# A minibinder against a Microthrix DUF1269 protein

The target was a DUF1269 domain-containing protein from Microthrix.

Target sequence: MGYGPIEIIVVVFEGYQFTGEILPELKRLVDTGTITIIDGVFVRKDADGSITSQELDELTDDQNARALIDVLERVDALVSDEDIAELANEMEPGTAAALLAFEHTWAKPFQAAIVASGGKLRANVRVPGSVADEVFAAITELDS

Starting binder sequence: SKKKMLLNIFKRFLRLFKDDSAEEILDVVIDLLLNVKDNEVISKRVAGFDIEVDRDGDIYIISITKDGYILRIIIKESFKKGLQ

A model of the two together, with the target as the first chain:
């Protein structure tokens, strides 16, 4: 496989504020080549219980992700209208959710370098978000 | 039900591997959710998948990983309570 790690996220938000801040950040990550969005939808449940959904078509890179999209479609792993309805049924009124599938494109050169050195990636080590934030802040200051 | 929703998500993810262990994975995920302490990460490997639950207050992050594919589900305490 020539892909970086593929992640499928399901996030349930409280309040609409979080969805408004997330779209610009997703666009930044796509524009910098950090991630490649394969599929995505935002779902909103209004206070009266009505459901709206918004596809992330403008952020999806169909050409670069075509092979992954074809695989997901073939095995029926993409989100369906039925899945959205089931998620919406479990959501509280006045909340939102996101379903997102993407490649960690940033990881591809790192994985390639490990393989080229005769190594093999054998572990996923998870760093707590607060530690990761401190590391990223330090890296950003060095680049300035 | 919330259990059914998670089971369907797991089944769709597992189709990438032509694997039908979704109910076994659900049982493990529920067990991890019930046992994880605040500010703790606990994990288990089952059916070739690495399963991890990370808790920060009332937020729970479930991660299921195999072969460079990651399913990540983020829920709150109220959703977790509905899994019983």
């Amino acid at each position: 496989m020539g892909y970086g790690p593929i992640e499928i996220i399901v996030v349930v938000f409280e309040g609409y504020q979080f969805t408004g801040e997330i779209l610009p950040e997703l666009k930044r990550l796509v524009d910098t080549g950090t991630i490649t969005i394969i599929d995505g939808v935002f779902v909103r449940k209004d206070a009266d219980g009505s459901i709206t959904s918004q596809e992330l078509d403008e952020l999806t890179d169909d050409q670069n992700a075509r092979a992954l999209i074809d695989v997901l479609e073939r095995v029926d792993a993409l989100v369906s209208d039925e899945d959205i309805a089931e998620l919406a049924n479990e959501m509280e009124p006045g909340t939102a959710a996101a379903l997102l599938a993407f490649e960690h494109t940033w990881a591809k050169p790192f994985q390639a370098a490990i393989v080229a050195s005769g190594g093999k990636l054998r572990a996923n080590v998870r760093v707590p978000g607060s530690v990761a934030d401190e590391v990223f802040a330090a890296i950003t200051e060095l680049d300035s | 039900s919330k259990k059914k929703m998670l089971l369907n998500i797991f089944k769709r993810f597992l189709r990438l591997f032509k694997d039908d262990s979704a109910e076994e994975i659900l049982d493990v995920v529920i067990d991890l959710l019930l046992n994880v302490k605040d500010n703790e990460v606990i994990s288990k490997r089952v059916a070739g998948f690495d399963i991890e639950v990370d808790r920060d207050g009332d937020i729970y992050i479930i991660s299921i990983t195999k072969d460079g594919y990651i399913l990540r589900i983020i829920i709150k305490e109220s959703f977790k309570k509905g899994l019983q």

All structures and outcomes here were computed, and none was tested at the bench.

## The binder's first helix and its strands

Trial 1 made the binder edits M5→I/R72→Y, in the first helix and fourth strand. The starting design had no reliable placement on the target, so neither old residue had assignable contacts. Predicted affinity was lower. With the variant's placement also uncertain, contacts offered no explanation, and the start remained the working design.

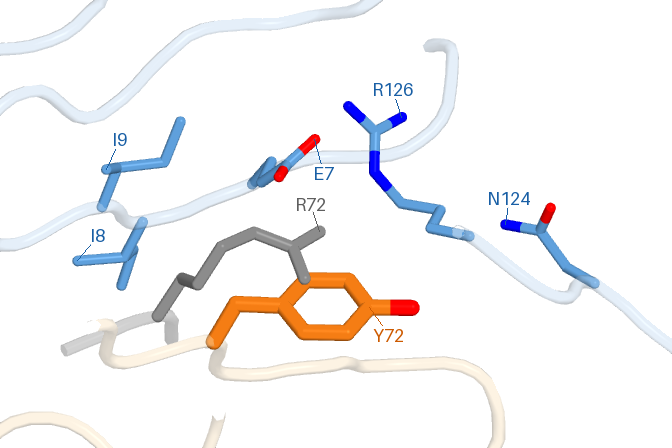
R72→Y with target E7, I9 and R126, the old side chain in gray, the new one in orange and target residues in blue. Dashes in these pictures mark polar contacts in a single prediction; some don't hold up in repeat predictions, and the text doesn't count them.

Trial 2, R12→K/K76→I, shortened a basic side chain on that helix and removed a charge from that strand. It came out behind in the prediction, again without a dependable binding mode.

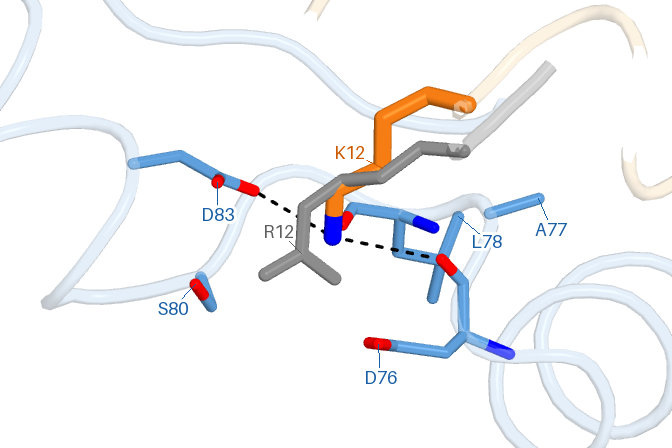
R12→K with target D76, L78 and D83.

Trial 3 edited the second and fourth strands with D54→S/I70→Y/K76→L, removing opposite charges and adding a ring. Predicted binding was weaker, and the complex stayed ill defined.

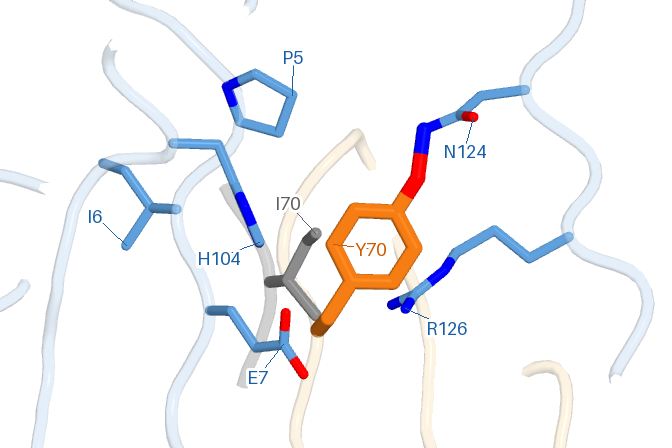
I70→Y with target I6, E7 and H104.

In trial 4, S1→H/R15→V/K76→R changed the N-terminus, made a helical site hydrophobic and kept position 76 basic. This was expected to be a weaker binder, with no trustworthy contacts to say why.

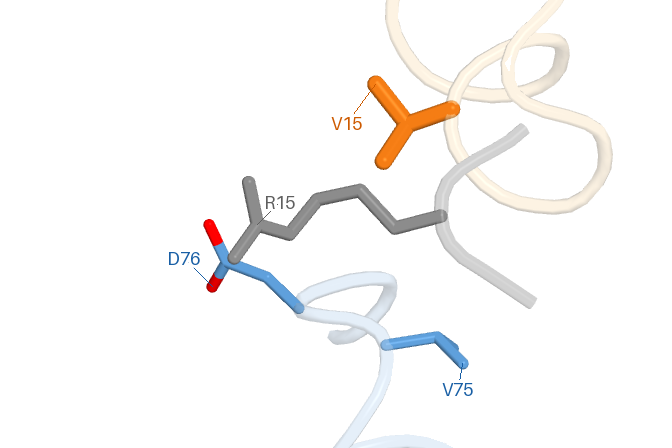
R15→V with target V75 and D76.

Trial 5, Y69→F/I70→R/R72→L, removed a hydroxyl and shifted a positive charge along the fourth strand. Predicted affinity fell, and the binder's position remained unresolved.

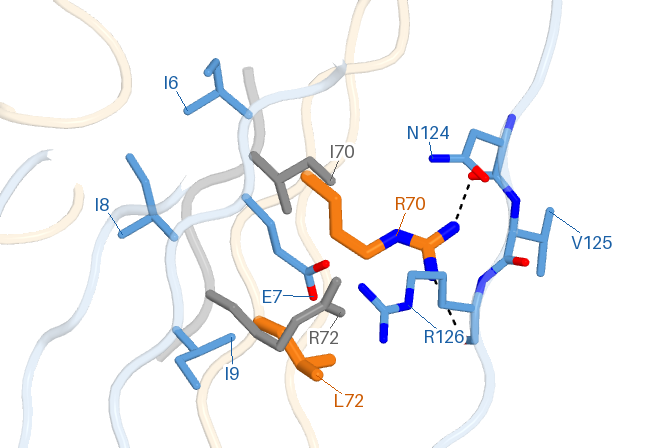
R72→L/I70→R with target E7, I9 and R126.

Trial 6 combined I9→V in the first helix with S63→P in the third strand. It finished behind in the prediction and had no secure placement. Proline lacks the backbone NH used in sheet pairing, so it may have disturbed the fold.

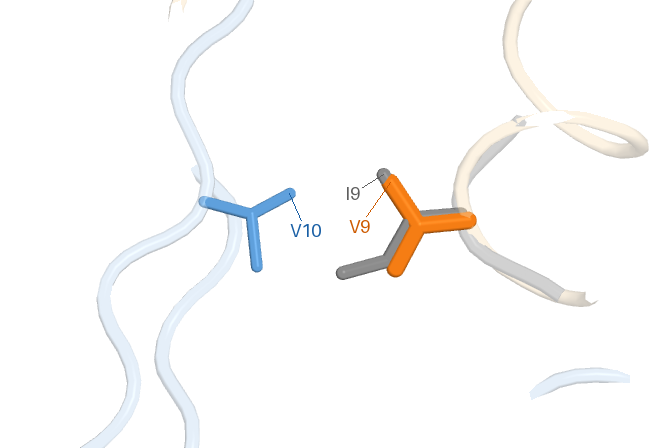
I9→V with target V10, the old binder laid onto the new pose.

Trial 7, R12→E/E52→D/T65→H, reversed a helical charge and altered the second and third strands. Predicted binding weakened, with no credible interface to interpret.

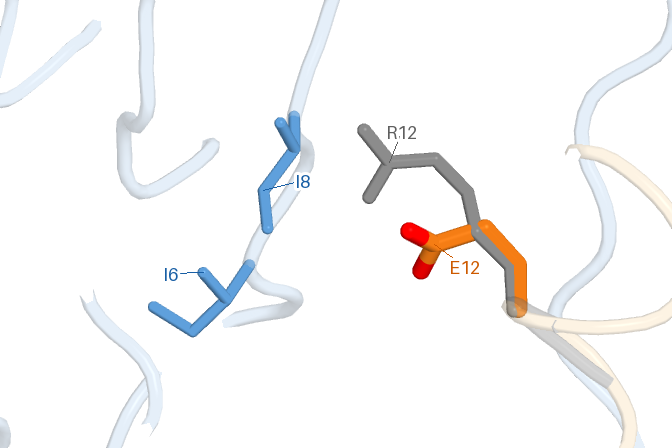
R12→E with target I6 and I8, the old binder laid onto the new pose.

In trial 8, R15→E/I74→T reversed another helical charge and made a fourth-strand site more polar. Predicted affinity was lower, and the docking stayed uncertain.

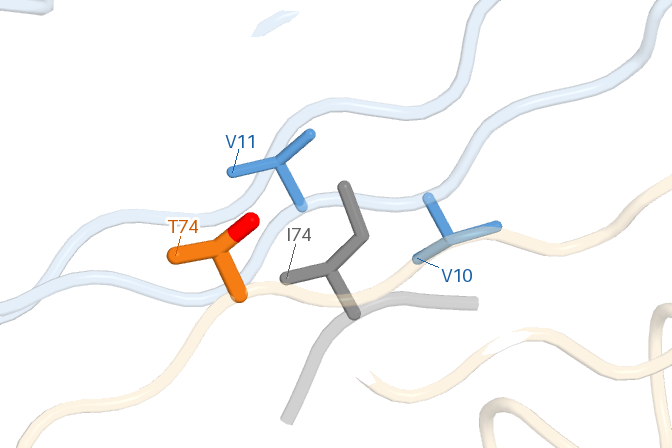
I74→T with target V10 and V11.

Trial 9 was Y69→L alone, an aromatic-to-aliphatic swap at the start of the fourth strand. A weaker binder was expected, though no reliable contacts showed what the ring had contributed.

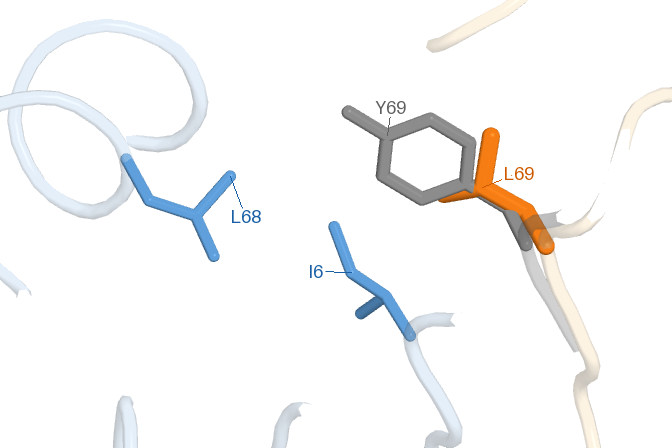
Y69→L with target I6 and L68.

Trial 10, N8→D, put a negative charge on the first helix with little change in shape. It trailed the working design in the prediction and likewise found no definite site.

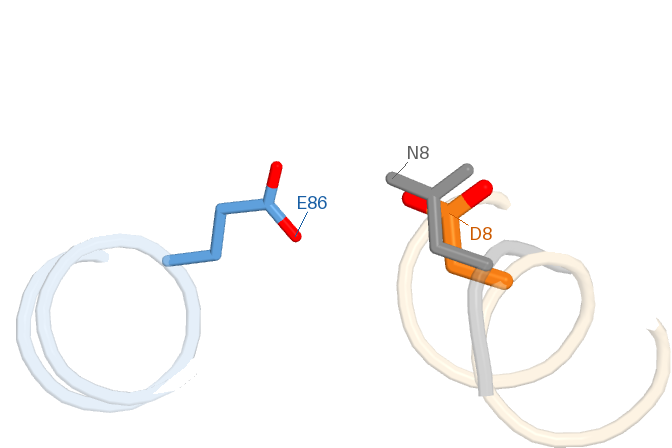
N8→D with target E86.

Trial 11, M5→R/L71→Y/R72→A, added a charge to the helix while enlarging one strand residue and trimming the next. Predicted binding was weaker and the placement still doubtful, leaving the start as the working design.

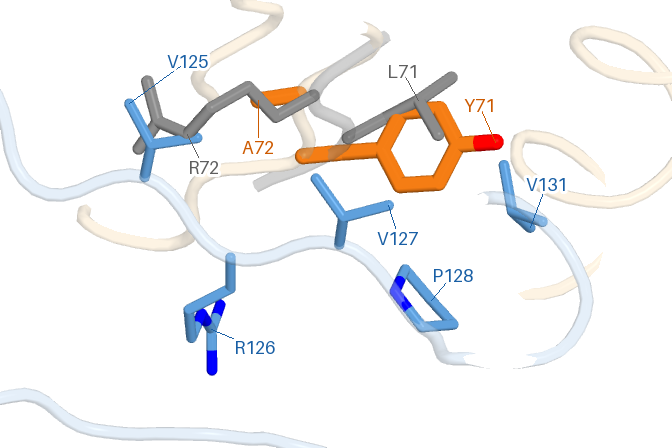
R72→A/L71→Y with target V125, R126 and V127, the old binder laid onto the new pose.

Trial 12 made N8→V/I61→M, in the first helix and third strand, where neither old residue had known contacts. Predicted affinity was far higher, and this became the working design. The binder now had a well-defined position, with V8 against target E86, while M61 made no consistent contact. Valine plausibly suited the aliphatic stem of that glutamate, whose charge could have repelled the earlier aspartate. The edits came together, however, and an effect of M61 on the fold could not be excluded.

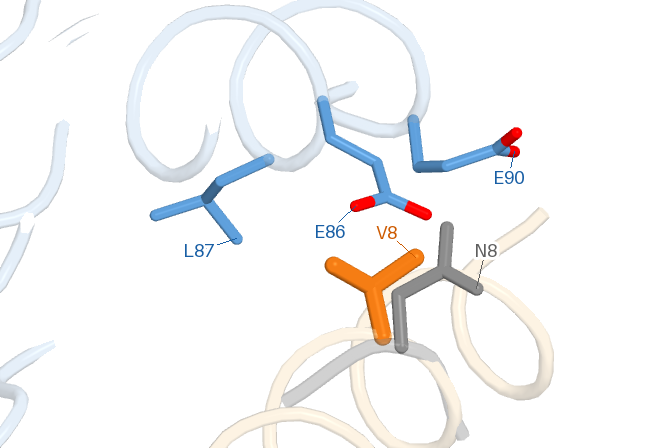
N8→V with target E86, L87 and E90, the old binder laid onto the new pose.

## Around the target's N-terminal loop

Trial 13 was G68→N, in the binder loop preceding the fourth strand, where glycine had a backbone hydrogen bond to target I6. The variant came out ahead in the prediction and was carried forward. N68 kept that bond and also hydrogen-bonded to the backbone of target Y3 and G4, while binder V8 gained contact with target L87. Replacing glycine may have steadied the loop and given it more surface to offer the target.

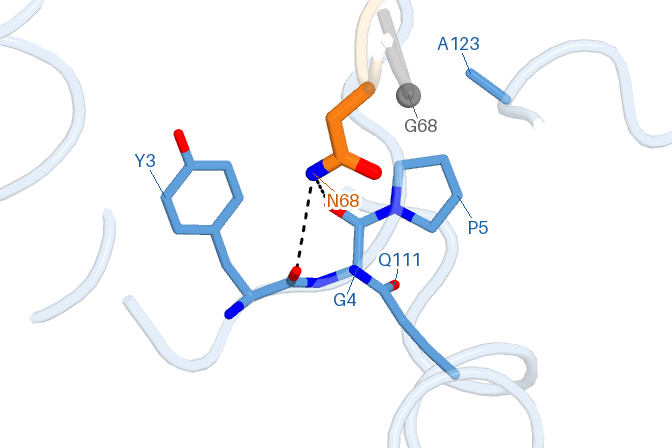
G68→N with target Y3, G4 and P5.

Trial 14 made K4→H/N68→A. Binder K4 had rested on target E90, and N68 had bonded to the backbone of target Y3, G4 and I6. Predicted affinity was about the same, so the working design stood. H4 still lay on E90, and A68 kept the I6 bond, exchanging the others for packing on target P5. Unless the edits offset each other, this suggested that having a side chain at 68 mattered more than having an amide.

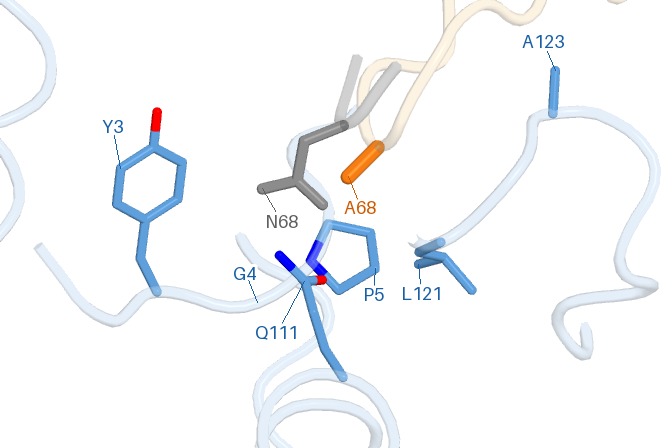
N68→A with target Y3, G4 and P5.

Trial 15, Y69→F, edited a tyrosine that packed against target Y3 and I6 and hydrogen-bonded to Y3. The prediction was essentially a tie, and tyrosine was retained. F69 lost the hydrogen bond but kept the packing and reached target A77, while binder I9 lost touch with target V10. The ring, more than its hydroxyl, seemed to be what suited this largely nonpolar patch.

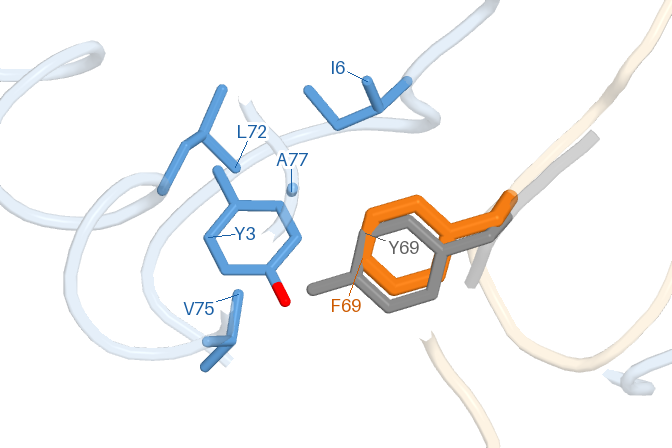
Y69→F with target Y3, I6 and A77.

## Around target residues 75 to 77

Trial 16 made L16→R/D54→E/M61→T. Binder L16, on the first helix, had leaned on target A77, D54 had formed a salt bridge with target R126, and M61 had only grazed target R126, A132 and F136. Predicted binding was stronger, and all three edits entered the working design.

R16 lay against target V75 and D76, while neither E54 nor T61 held a lasting contact. Elsewhere, binder V8 gained packing on target E90, R12 on target D76 and Y69 on target A77. A polar residue may have suited the edge of this acidic patch better than leucine, but no edit could be credited alone. The salt bridge from position 54 appeared dispensable.

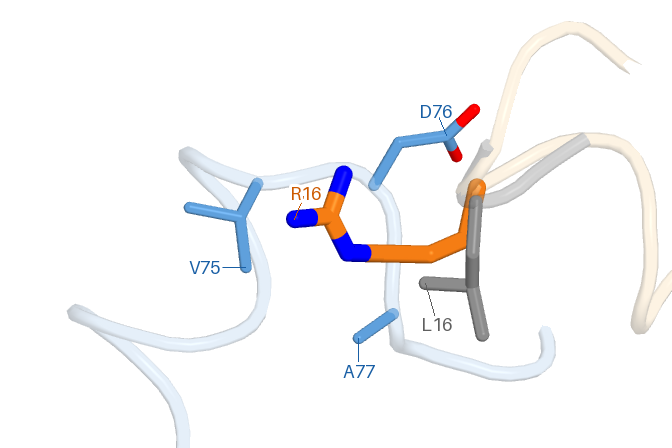
L16→R with target V75, D76 and A77.

Trial 17 then changed that arginine, which touched target V75 and D76, with R16→H. Predicted affinity hardly moved, and arginine stayed. H16 packed on V75 and hydrogen-bonded to its backbone, and binder T65 picked up target A123. Since histidine is mostly neutral, a full positive charge here was probably unnecessary.

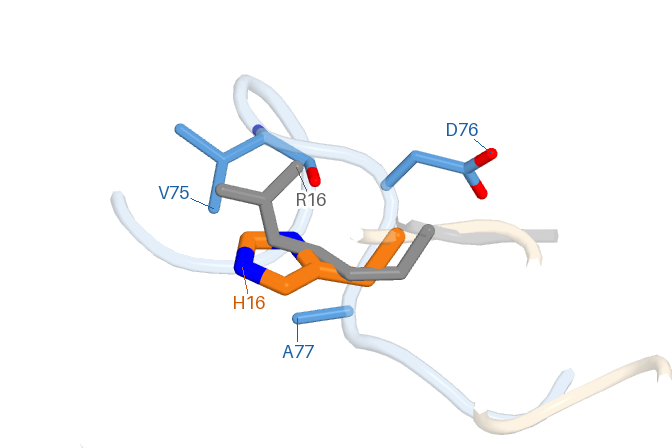
R16→H with target V75, D76 and A77.

## Along the target's first strand

Trial 18, I74→V, shortened a fourth-strand residue that packed on target I9 and V11 and made backbone hydrogen bonds with target V10 and V12. It was expected to bind about equally well and was not adopted. V74 preserved the backbone pairing and the V11 contact, trading target I9 for F136. Binder R16 meanwhile left target D76 and bonded to the backbone of target V75. Both side chains at 74 are hydrophobic, β-branched strand formers, which likely explained the tolerance.

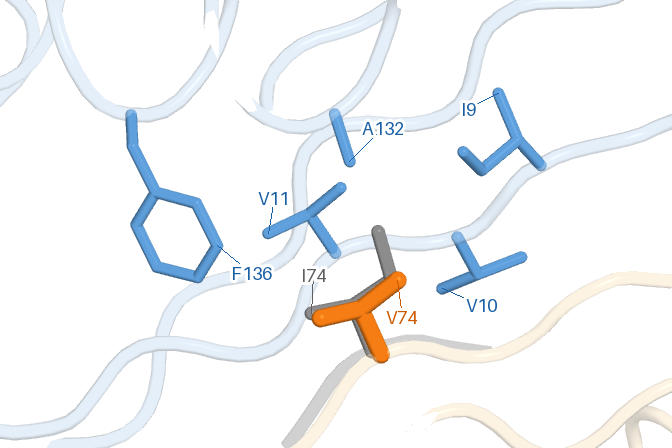
I74→V with target I9, V11 and F136.

Trial 19 was I9→L, at a binder helix residue that lay against target L87. Predicted binding was effectively unchanged, and isoleucine was kept. L9 touched both L87 and target V10, so either isomer seemed able to cover this hydrophobic surface.

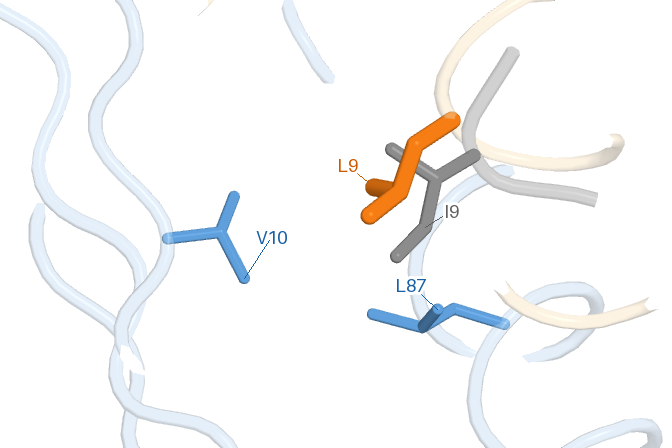
I9→L with target V10 and L87.

## The whole interface

The best design came from trial 16 and differed from the start by N8→V/L16→R/D54→E/M61→T/G68→N. Its interface was modelled with confidence, and its predicted affinity was far higher than the start's.

Final binder sequence: SKKKMLLVIFKRFLRRFKDDSAEEILDVVIDLLLNVKDNEVISKRVAGFDIEVERDGDIYTISITKDNYILRIIIKESFKKGLQ

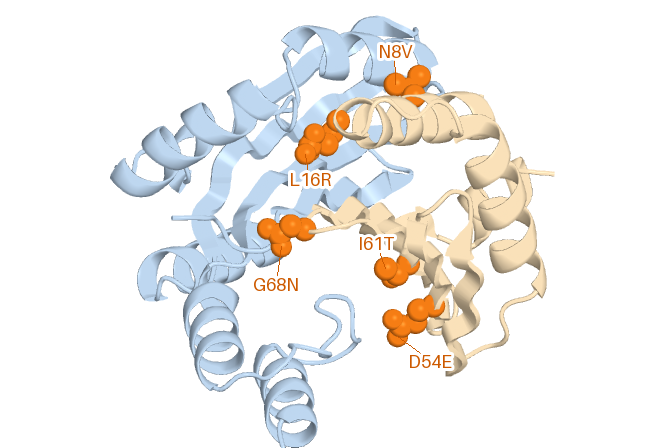
The final complex, with the target pale blue, the binder pale orange and side chains that differ from the start as orange spheres.

The predictions favored a binder strand paired with the target's first strand, with binder residues 68, 70, 72 and 74 bonding to the backbone of target I6, I8, V10 and V12. Hydrophobic side chains supported the pairing: binder L71 on target I8, isoleucine or valine at 74 on target V11, and I75 and F79 on target V12. Binder R72 added a salt bridge to target E7. Near the target's N-terminus, asparagine or alanine served at binder position 68, and tyrosine or phenylalanine at 69.

The binder's first helix presented nonpolar M5, V8 and isoleucine or leucine at 9 to the surface around target L87. Basic residues flanked them, with binder K2 pairing with target E92, and R12 and R15 with target D76 and D83. Position 16 accepted arginine or histidine. Separately, binder E52 formed a salt bridge with target R126.

The predictions argued against glycine at binder position 68 and aspartate at 8. They also discouraged acids at 12 or 15, replacing R72, leucine at 69 and proline at 63, though more tentatively, since those variants lacked a reliable pose and most carried other edits.